Engineer: The target is an ATP-dependent zinc protease from Rhodospirillales.

Target sequence: MTEKQALIGWREWLSLPALGIERIKAKTDTGARTSALHAMNISPFDHEGALWVAFEVAPHSGGVRDRARIQCRAPVRDHRPVKSSSGHAQDRFVITTPVVLGARHFEIELTLTNRAEMGFEMLFGRTALRAGRFLVHPSRSFLLSPRQGR

Starting minibinder: SSEAERRQRLTNAFYRKYFKLKREAKAKGADKEDIKLILRILMENMNKVSLAEFRRKVEEALQ

Here is the predicted structure of the unmutated complex.
């Protein structure tokens, strides 16, 4: 094994600092090319001649009903059909954003979806795994992130 | 409702066309002002004209 690859759990806590999200629980998903973020109130707008999107994220905090809604804005990279693991395609806005996971800081493409996966507001896809240079342990959790409530 | 779903599909199609036209314009040397114009035409015409009419308006504006 080279020193450049890191082993991560099948789920991890990570940060999306440009979106103001300090901690979000993500499930790795090698069945998905592109990462996905569950977002509400997805609203495109013109910002100084560029297409932007405003949206809200309510990351799971470990508490049952006290999920803060974080208001996010980002420039839109693309809008394209994206297949879920079930095979259904849905058109999604795509953004690019930095991720912090453990000691690693890297950029990913992130699709915005109004459909949640149970227990996870973020799916961490193959391109993100490659960008961060990760290998996934299928049976371990939170290998690079401090354990937070399940 | 089925009307809301149809409108959403059309909205999605306009955004896909916008990114396609933006890429095509950049390949032909469009500057930042040209790109801003494409977005303005999108916002003024989305769900109000056909996709073909939208493309035509963009092509005319960038000539």

Analyst: All structures and binding effects here are computational predictions, not experimental measurements.

Engineer: The first trial is Lys36Tyr, in the binder's second helix, where the lysine rests against target Gly49. How does affinity compare with the start?

Analyst: Predicted affinity is far lower, so the starting design remains the reference, the best so far. The variant has no reliable placement on the target. A bulky, rigid ring may fit poorly against the loop carrying that glycine.

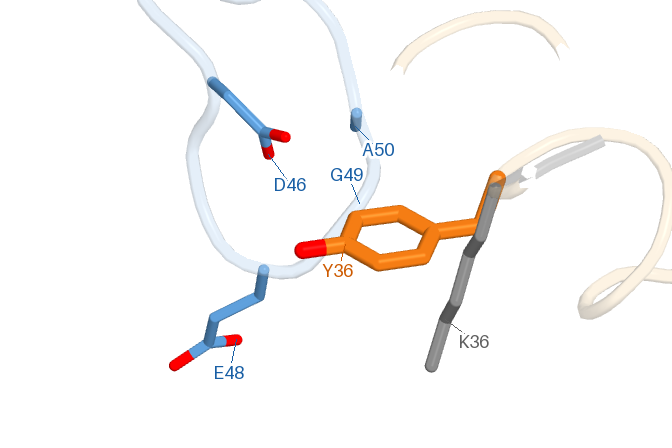
Binder Lys36Tyr beside target Asp46, Glu48, Gly49 and Ala50, with the old side chain gray, the new one orange and target residues blue. Each close-up shows one of several predicted models, with close polar atoms joined by dashes; the text goes by what most predictions agree on, which may be fewer bonds.

Engineer: In the binder's first helix, Ser2 has no steady contact, while Tyr15 touches target Pro44, Leu51, His79 and Phe93. Would Ser2Glu/Tyr15Leu hold the target more firmly?

Analyst: Yes, a firmer hold is predicted, and both replacements enter the reference. Binder Glu2 makes no steady contact, Leu15 keeps target His79 and Phe93, and binder Arg16 no longer touches that histidine. The smaller leucine may let the helix settle better, but neither replacement is tested alone.

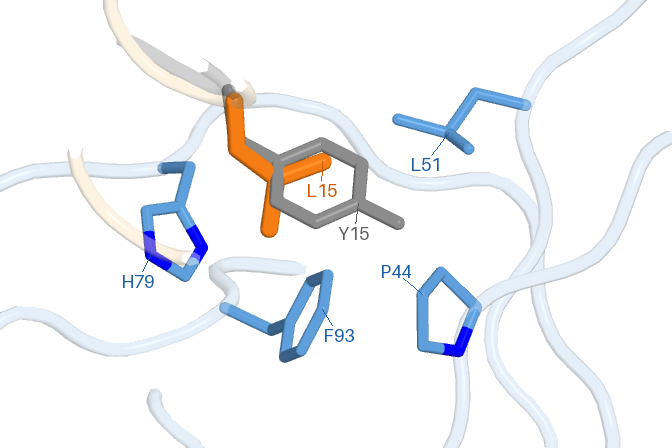
Binder Tyr15Leu among target Pro44, Leu51, His79 and Phe93.

Engineer: Binder Asn12 hydrogen-bonds to target His79 and touches Asp91. Binder Leu39, in the second helix, lies against target Asp46, Gly49, Ala50 and Leu51. Say whether Asn12Ser/Leu39Lys raises binding.

Analyst: It doesn't; predicted binding falls sharply, and no convincing complex emerges. Serine may be too short for the hydrogen bond, and lysine puts a charge on a largely nonpolar patch. Either could be responsible.

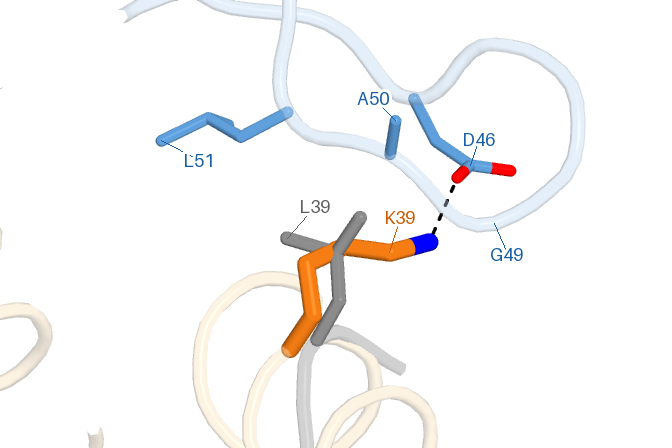
Binder Leu39Lys beside target Asp46, Gly49, Ala50 and Leu51.

Engineer: Does Asn12Asp alone, at that same contact with target His79 and Asp91, weaken binding?

Analyst: No, it strengthens predicted binding and joins the reference. Binder Asp12 keeps both contacts, although its negative charge now sits close to that of target Asp91. A carboxylate may be a sufficiently better partner for the histidine to outweigh the repulsion.

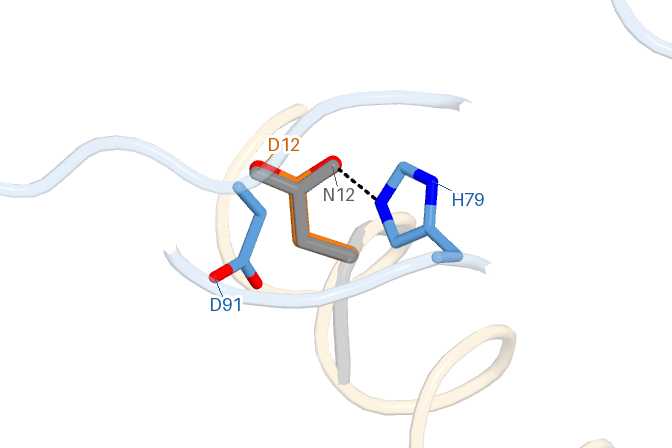
Binder Asn12Asp with target His79 and Asp91.

Engineer: Imagine Asp12Ala/Phe19Gln. This replaces that aspartate and the binder's first-helix phenylalanine, which spans target Leu51, Val76, Arg77, Asp78 and His79. How would affinity compare?

Analyst: It is computed to be far below the reference, with no dependable bound arrangement. Alanine cannot make the side-chain hydrogen bond, and glutamine lacks the broad aromatic face. Both losses could matter, and this trial cannot separate them.

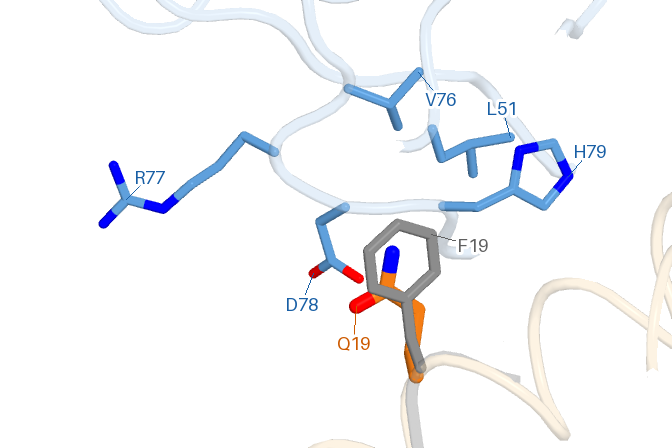
Binder Phe19Gln, overlaid on the reference pose, with target Leu51 and Val76 through His79.

Engineer: Binder Leu15 touches target His79 and Phe93, and binder Tyr18, a helical turn along, touches target Leu51. Would Leu15Ile/Tyr18Met give a firmer hold?

Analyst: No, the predicted hold is much weaker, and the binder's position becomes uncertain. Isoleucine branches close to the backbone and may fit the helix less well, while methionine gives up a flat packing surface.

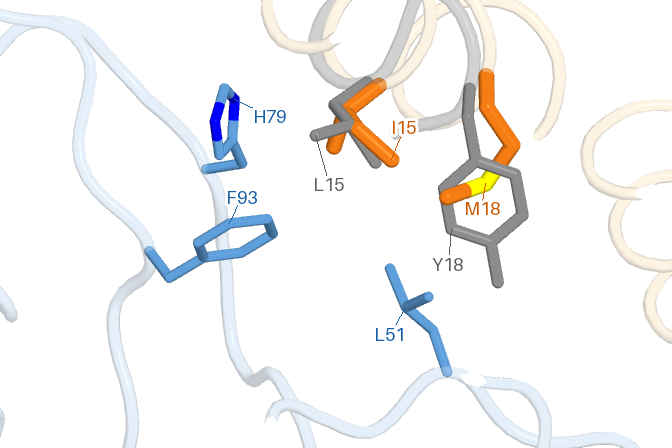
Binder Leu15Ile/Tyr18Met near target Leu51, His79 and Phe93.

Engineer: Say whether Leu39Arg raises binding, given that the leucine's target neighbours include acidic Asp46 as well as Gly49, Ala50 and Leu51.

Analyst: It doesn't; it greatly lowers modelled binding and leaves no trustworthy complex. Despite the nearby acid, this spot seems to need compact hydrophobic packing more than a positive charge. That also fits the earlier trial containing Leu39Lys.

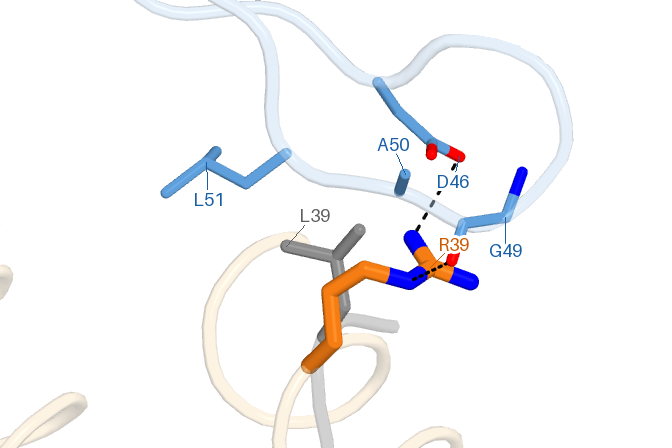
Binder Leu39Arg beside target Asp46, Gly49, Ala50 and Leu51.

Engineer: Binder Ala4 and Arg7, early in the first helix, have no lasting target contacts. Does Ala4Arg/Arg7Asn weaken binding?

Analyst: Yes, by a large predicted margin. Binder Asn7 stays out of steady contact, but Arg4 meets target Asn114 and approaches the like-charged target Arg115. Binder Gln8 gains a hydrogen bond to the backbone of target Asp91, and binder Thr11 and Phe14 pick up target Phe93 and Pro44, respectively.

Meanwhile, binder Asp12 loses its hydrogen bond to target His79, binder Arg16 its packing against target Asp91, and binder Phe19 its contact with target Arg77. Repulsion and a shifted helix may cost more than the new contacts supply.

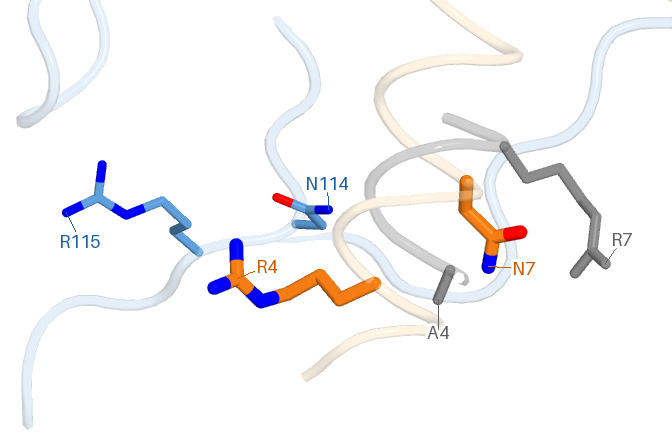
Binder Ala4Arg/Arg7Asn near target Asn114 and Arg115, with the old binder overlaid on the new pose.

Engineer: Imagine Asp12His/Leu39Met, changing the hydrogen-bond partner of target His79 and the leucine beside target Ala50 and Leu51. Where does affinity land?

Analyst: Far below the reference in the prediction, with no well-defined binding mode. Histidine brings a ring in place of the carboxylate, and methionine is longer and more flexible than leucine. Either might disturb the fit.

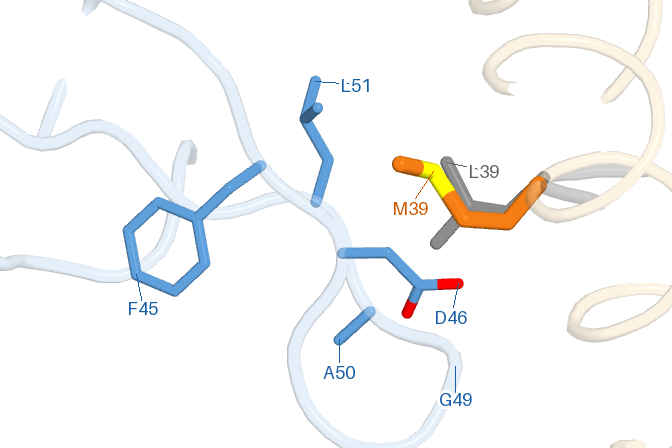
Binder Leu39Met with target Phe45, Asp46, Gly49, Ala50 and Leu51.

Engineer: Binder Arg23, in the first helix, only grazes target Asp78. Binder Met43, in the second, brushes target Phe45 and Asp46. Would Arg23His/Met43Val grip more firmly?

Analyst: No, it is expected to grip much less firmly. Binder His23 has no steady contact, Val43 keeps the same faint ones, and Arg16 loses its packing against target Asp91. These small changes hardly explain the size of the drop. Losing a positive charge near an acid, or valine's poor fit in helices, may contribute.

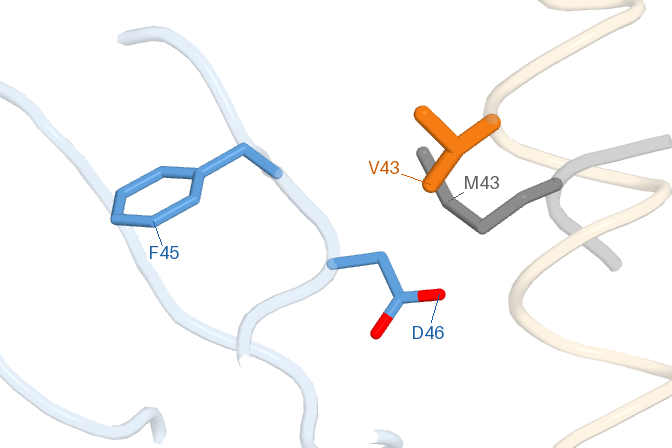
Binder Met43Val beside target Phe45 and Asp46.

Engineer: Say whether Asp12Glu raises binding. It lengthens the binder acid that hydrogen-bonds to target His79 and touches Asp91.

Analyst: It doesn't; it lowers predicted binding, though less severely than the previous trial. Binder Glu12 lies against target Gln90 and Asp91 and loses the hydrogen bond. Binder Thr11 gains target Pro44 and Phe93, and binder Phe14 also reaches that proline. Since the charge is unchanged, side-chain length probably matters for meeting the histidine.

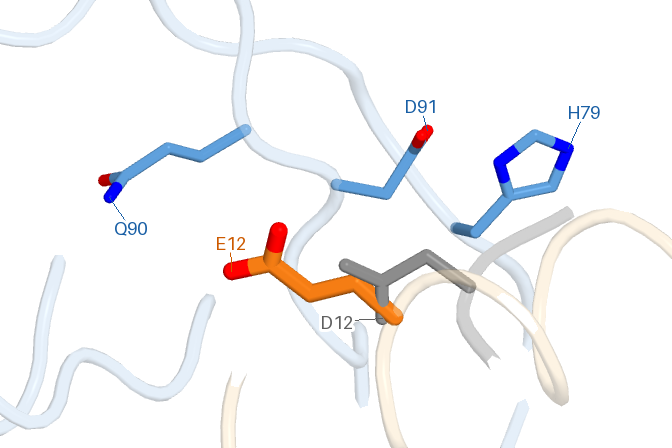
Binder Asp12Glu with target His79, Gln90 and Asp91.

Engineer: Does Leu15His/Leu39Met weaken binding? The first leucine meets target His79 and Phe93, and the second meets the target patch around Ala50.

Analyst: Yes, computed binding is much weaker, and the binder cannot be placed with confidence. Histidine may be too polar for position 15. Leu39Met has now appeared in two poor pairs, but its own effect remains unresolved.

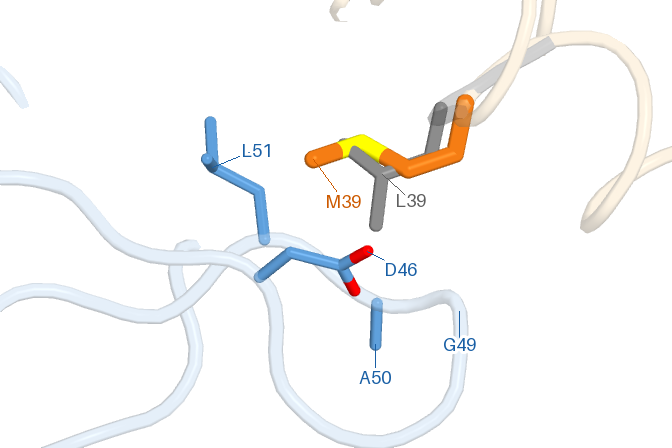
Binder Leu39Met beside target Asp46, Gly49, Ala50 and Leu51.

Engineer: Imagine Tyr18Asn/Arg23Gln, replacing the ring on target Leu51 and the arginine skimming target Asp78. How would affinity compare?

Analyst: Expected affinity is far lower than the reference, and no clear docking arrangement appears. Small, polar asparagine probably covers the target leucine poorly, while glutamine removes a potentially helpful charge.

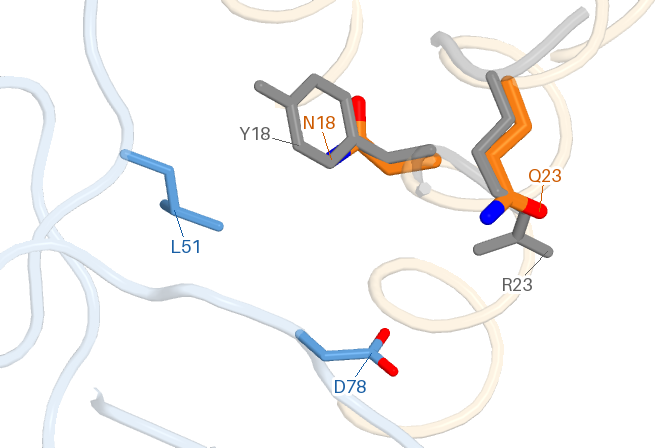
Binder Tyr18Asn/Arg23Gln near target Leu51 and Asp78.

Engineer: With Phe19Gln alone, replacing the ring across target Leu51 and Val76 through His79, would the binder hold more firmly?

Analyst: No, far less firmly, according to the prediction. Binder Gln19 makes only glancing contact with target Leu51 and His79. This replacement is enough for a large loss even with binder Asp12 intact, probably because the ring's broad packing is gone.

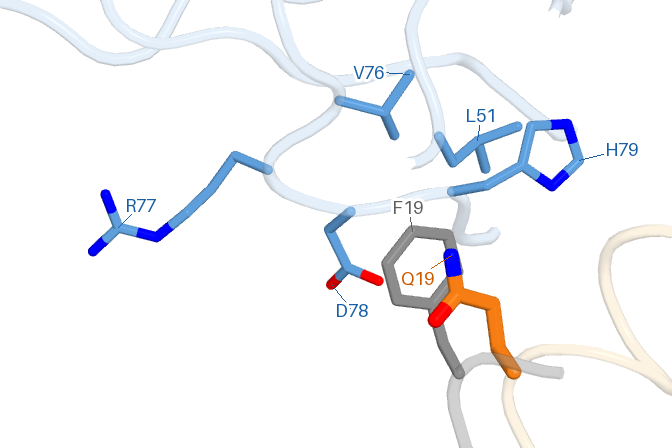
Binder Phe19Gln with target Leu51 and Val76 through His79.

Engineer: Binder Lys20, in the first helix, has no steady contact, and Met43 lightly touches target Phe45 and Asp46. Say whether Lys20Glu/Met43Lys raises binding.

Analyst: It does in the prediction, and both replacements join the reference. Binder Lys43 lies against target Asp46 and forms a salt bridge with it. Binder Glu20 has no steady target contact, but binder Arg23 gains a salt bridge to target Asp78, while binder Arg16 loses packing against target Asp91. Better charge pairing is a plausible reason, though the credit belongs to the pair.

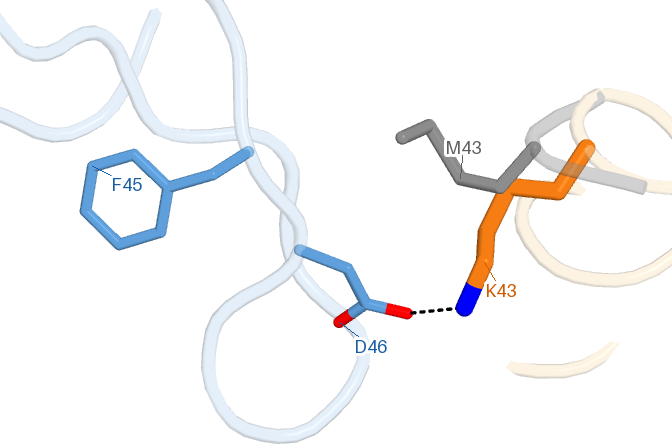
Binder Met43Lys beside target Phe45 and Asp46.

Engineer: Does Phe19Tyr weaken binding? It adds a hydroxyl to the ring that covers target Leu51 and Val76 through His79.

Analyst: Yes, predicted binding drops greatly. Binder Tyr19 keeps those contacts and adds a hydrogen bond to the backbone of target Val76, so the contacts don't explain the loss. Stripping water from the hydroxyl may cost more than the bond returns.

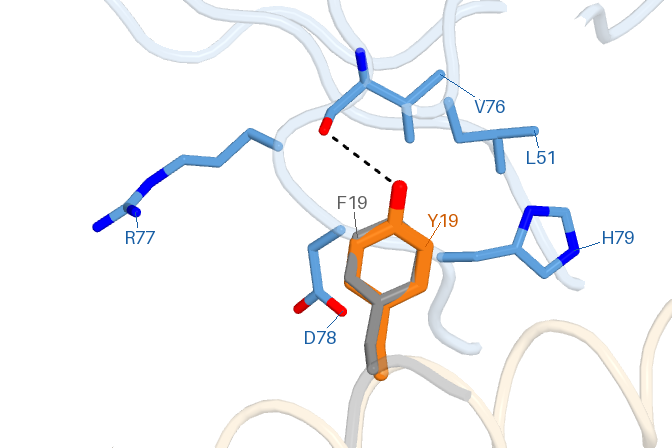
Binder Phe19Tyr with target Leu51 and Val76 through His79.

Engineer: Imagine Asp12Asn/Tyr18Ile, changing the binder's contacts with target His79 and Asp91 at one position and target Leu51 at the other. How does affinity compare?

Analyst: Modelled affinity is far lower, with no reliable bound structure. Binder Asn12 supported a complex earlier, though it was less favourable than aspartate. That casts suspicion on losing the tyrosine ring, without isolating it.

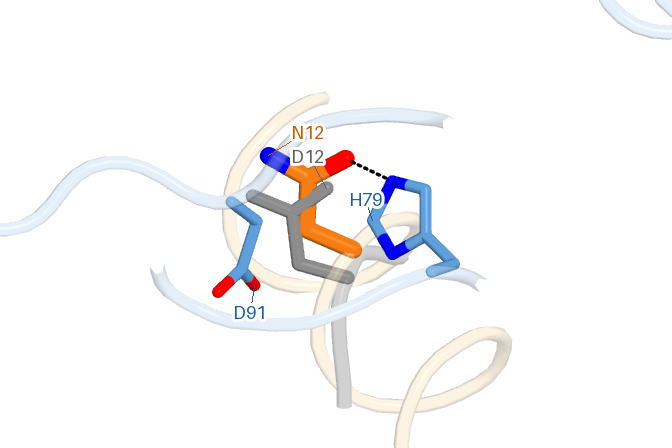
Binder Asp12Asn with target His79 and Asp91.

Engineer: Binder Arg23 now pairs with target Asp78, and binder Leu39 still touches target Asp46 and Gly49 through Leu51. Would Arg23Asp/Leu39Lys hold more firmly?

Analyst: No, the predicted hold is far weaker, and the complex is poorly defined. Aspartate would face another acid, while lysine again puts charge where leucine packs. Both plausibly hurt.

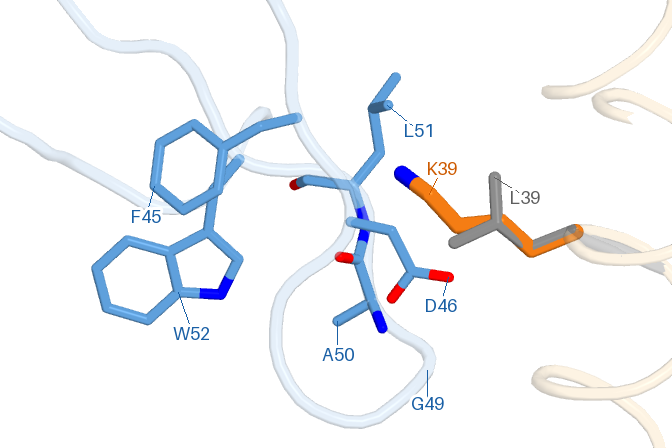
Binder Leu39Lys, overlaid on the reference pose, with target Phe45, Asp46 and Gly49 through Trp52.

Engineer: Which design is best overall?

Analyst: The one carrying Ser2Glu/Asn12Asp/Tyr15Leu/Lys20Glu/Met43Lys. It is predicted to bind far better than the start, with a confidently modelled interface.

Final sequence: SEEAERRQRLTDAFLRKYFELKREAKAKGADKEDIKLILRILKENMNKVSLAEFRRKVEEALQ

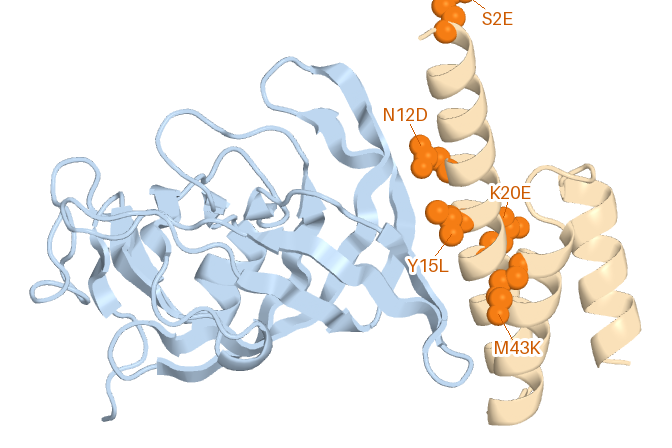
The whole final complex, with the target pale blue, the binder pale orange and side chains that differ from the start as orange spheres.

Engineer: What does this target want from a binder?

Analyst: The predictions favour a hydrophobic centre, with binder Phe19 across target Leu51 and Val76 through His79, and binder Leu39 against target Asp46 and Gly49 through Leu51. They also favour binder Leu15 by target His79 and Phe93, and binder Tyr18 on target Leu51, although that evidence comes from paired replacements.

Around that centre, they favour a short acid, binder Asp12, hydrogen-bonded to target His79. In the best design, binder Arg16, Arg23 and Lys43 form salt bridges with target Asp91, Asp78 and Asp46, respectively, and binder Lys36 rests on target Gly49.

On the binder, the predictions argue against glutamine or even tyrosine at 19, positive charge at 39, tyrosine at 36 and the longer acid at 12. More tentatively, they discourage placing an arginine near target Arg115. They favour preserving the central fit and matching charges around it, since added contacts alone do not ensure better predicted binding.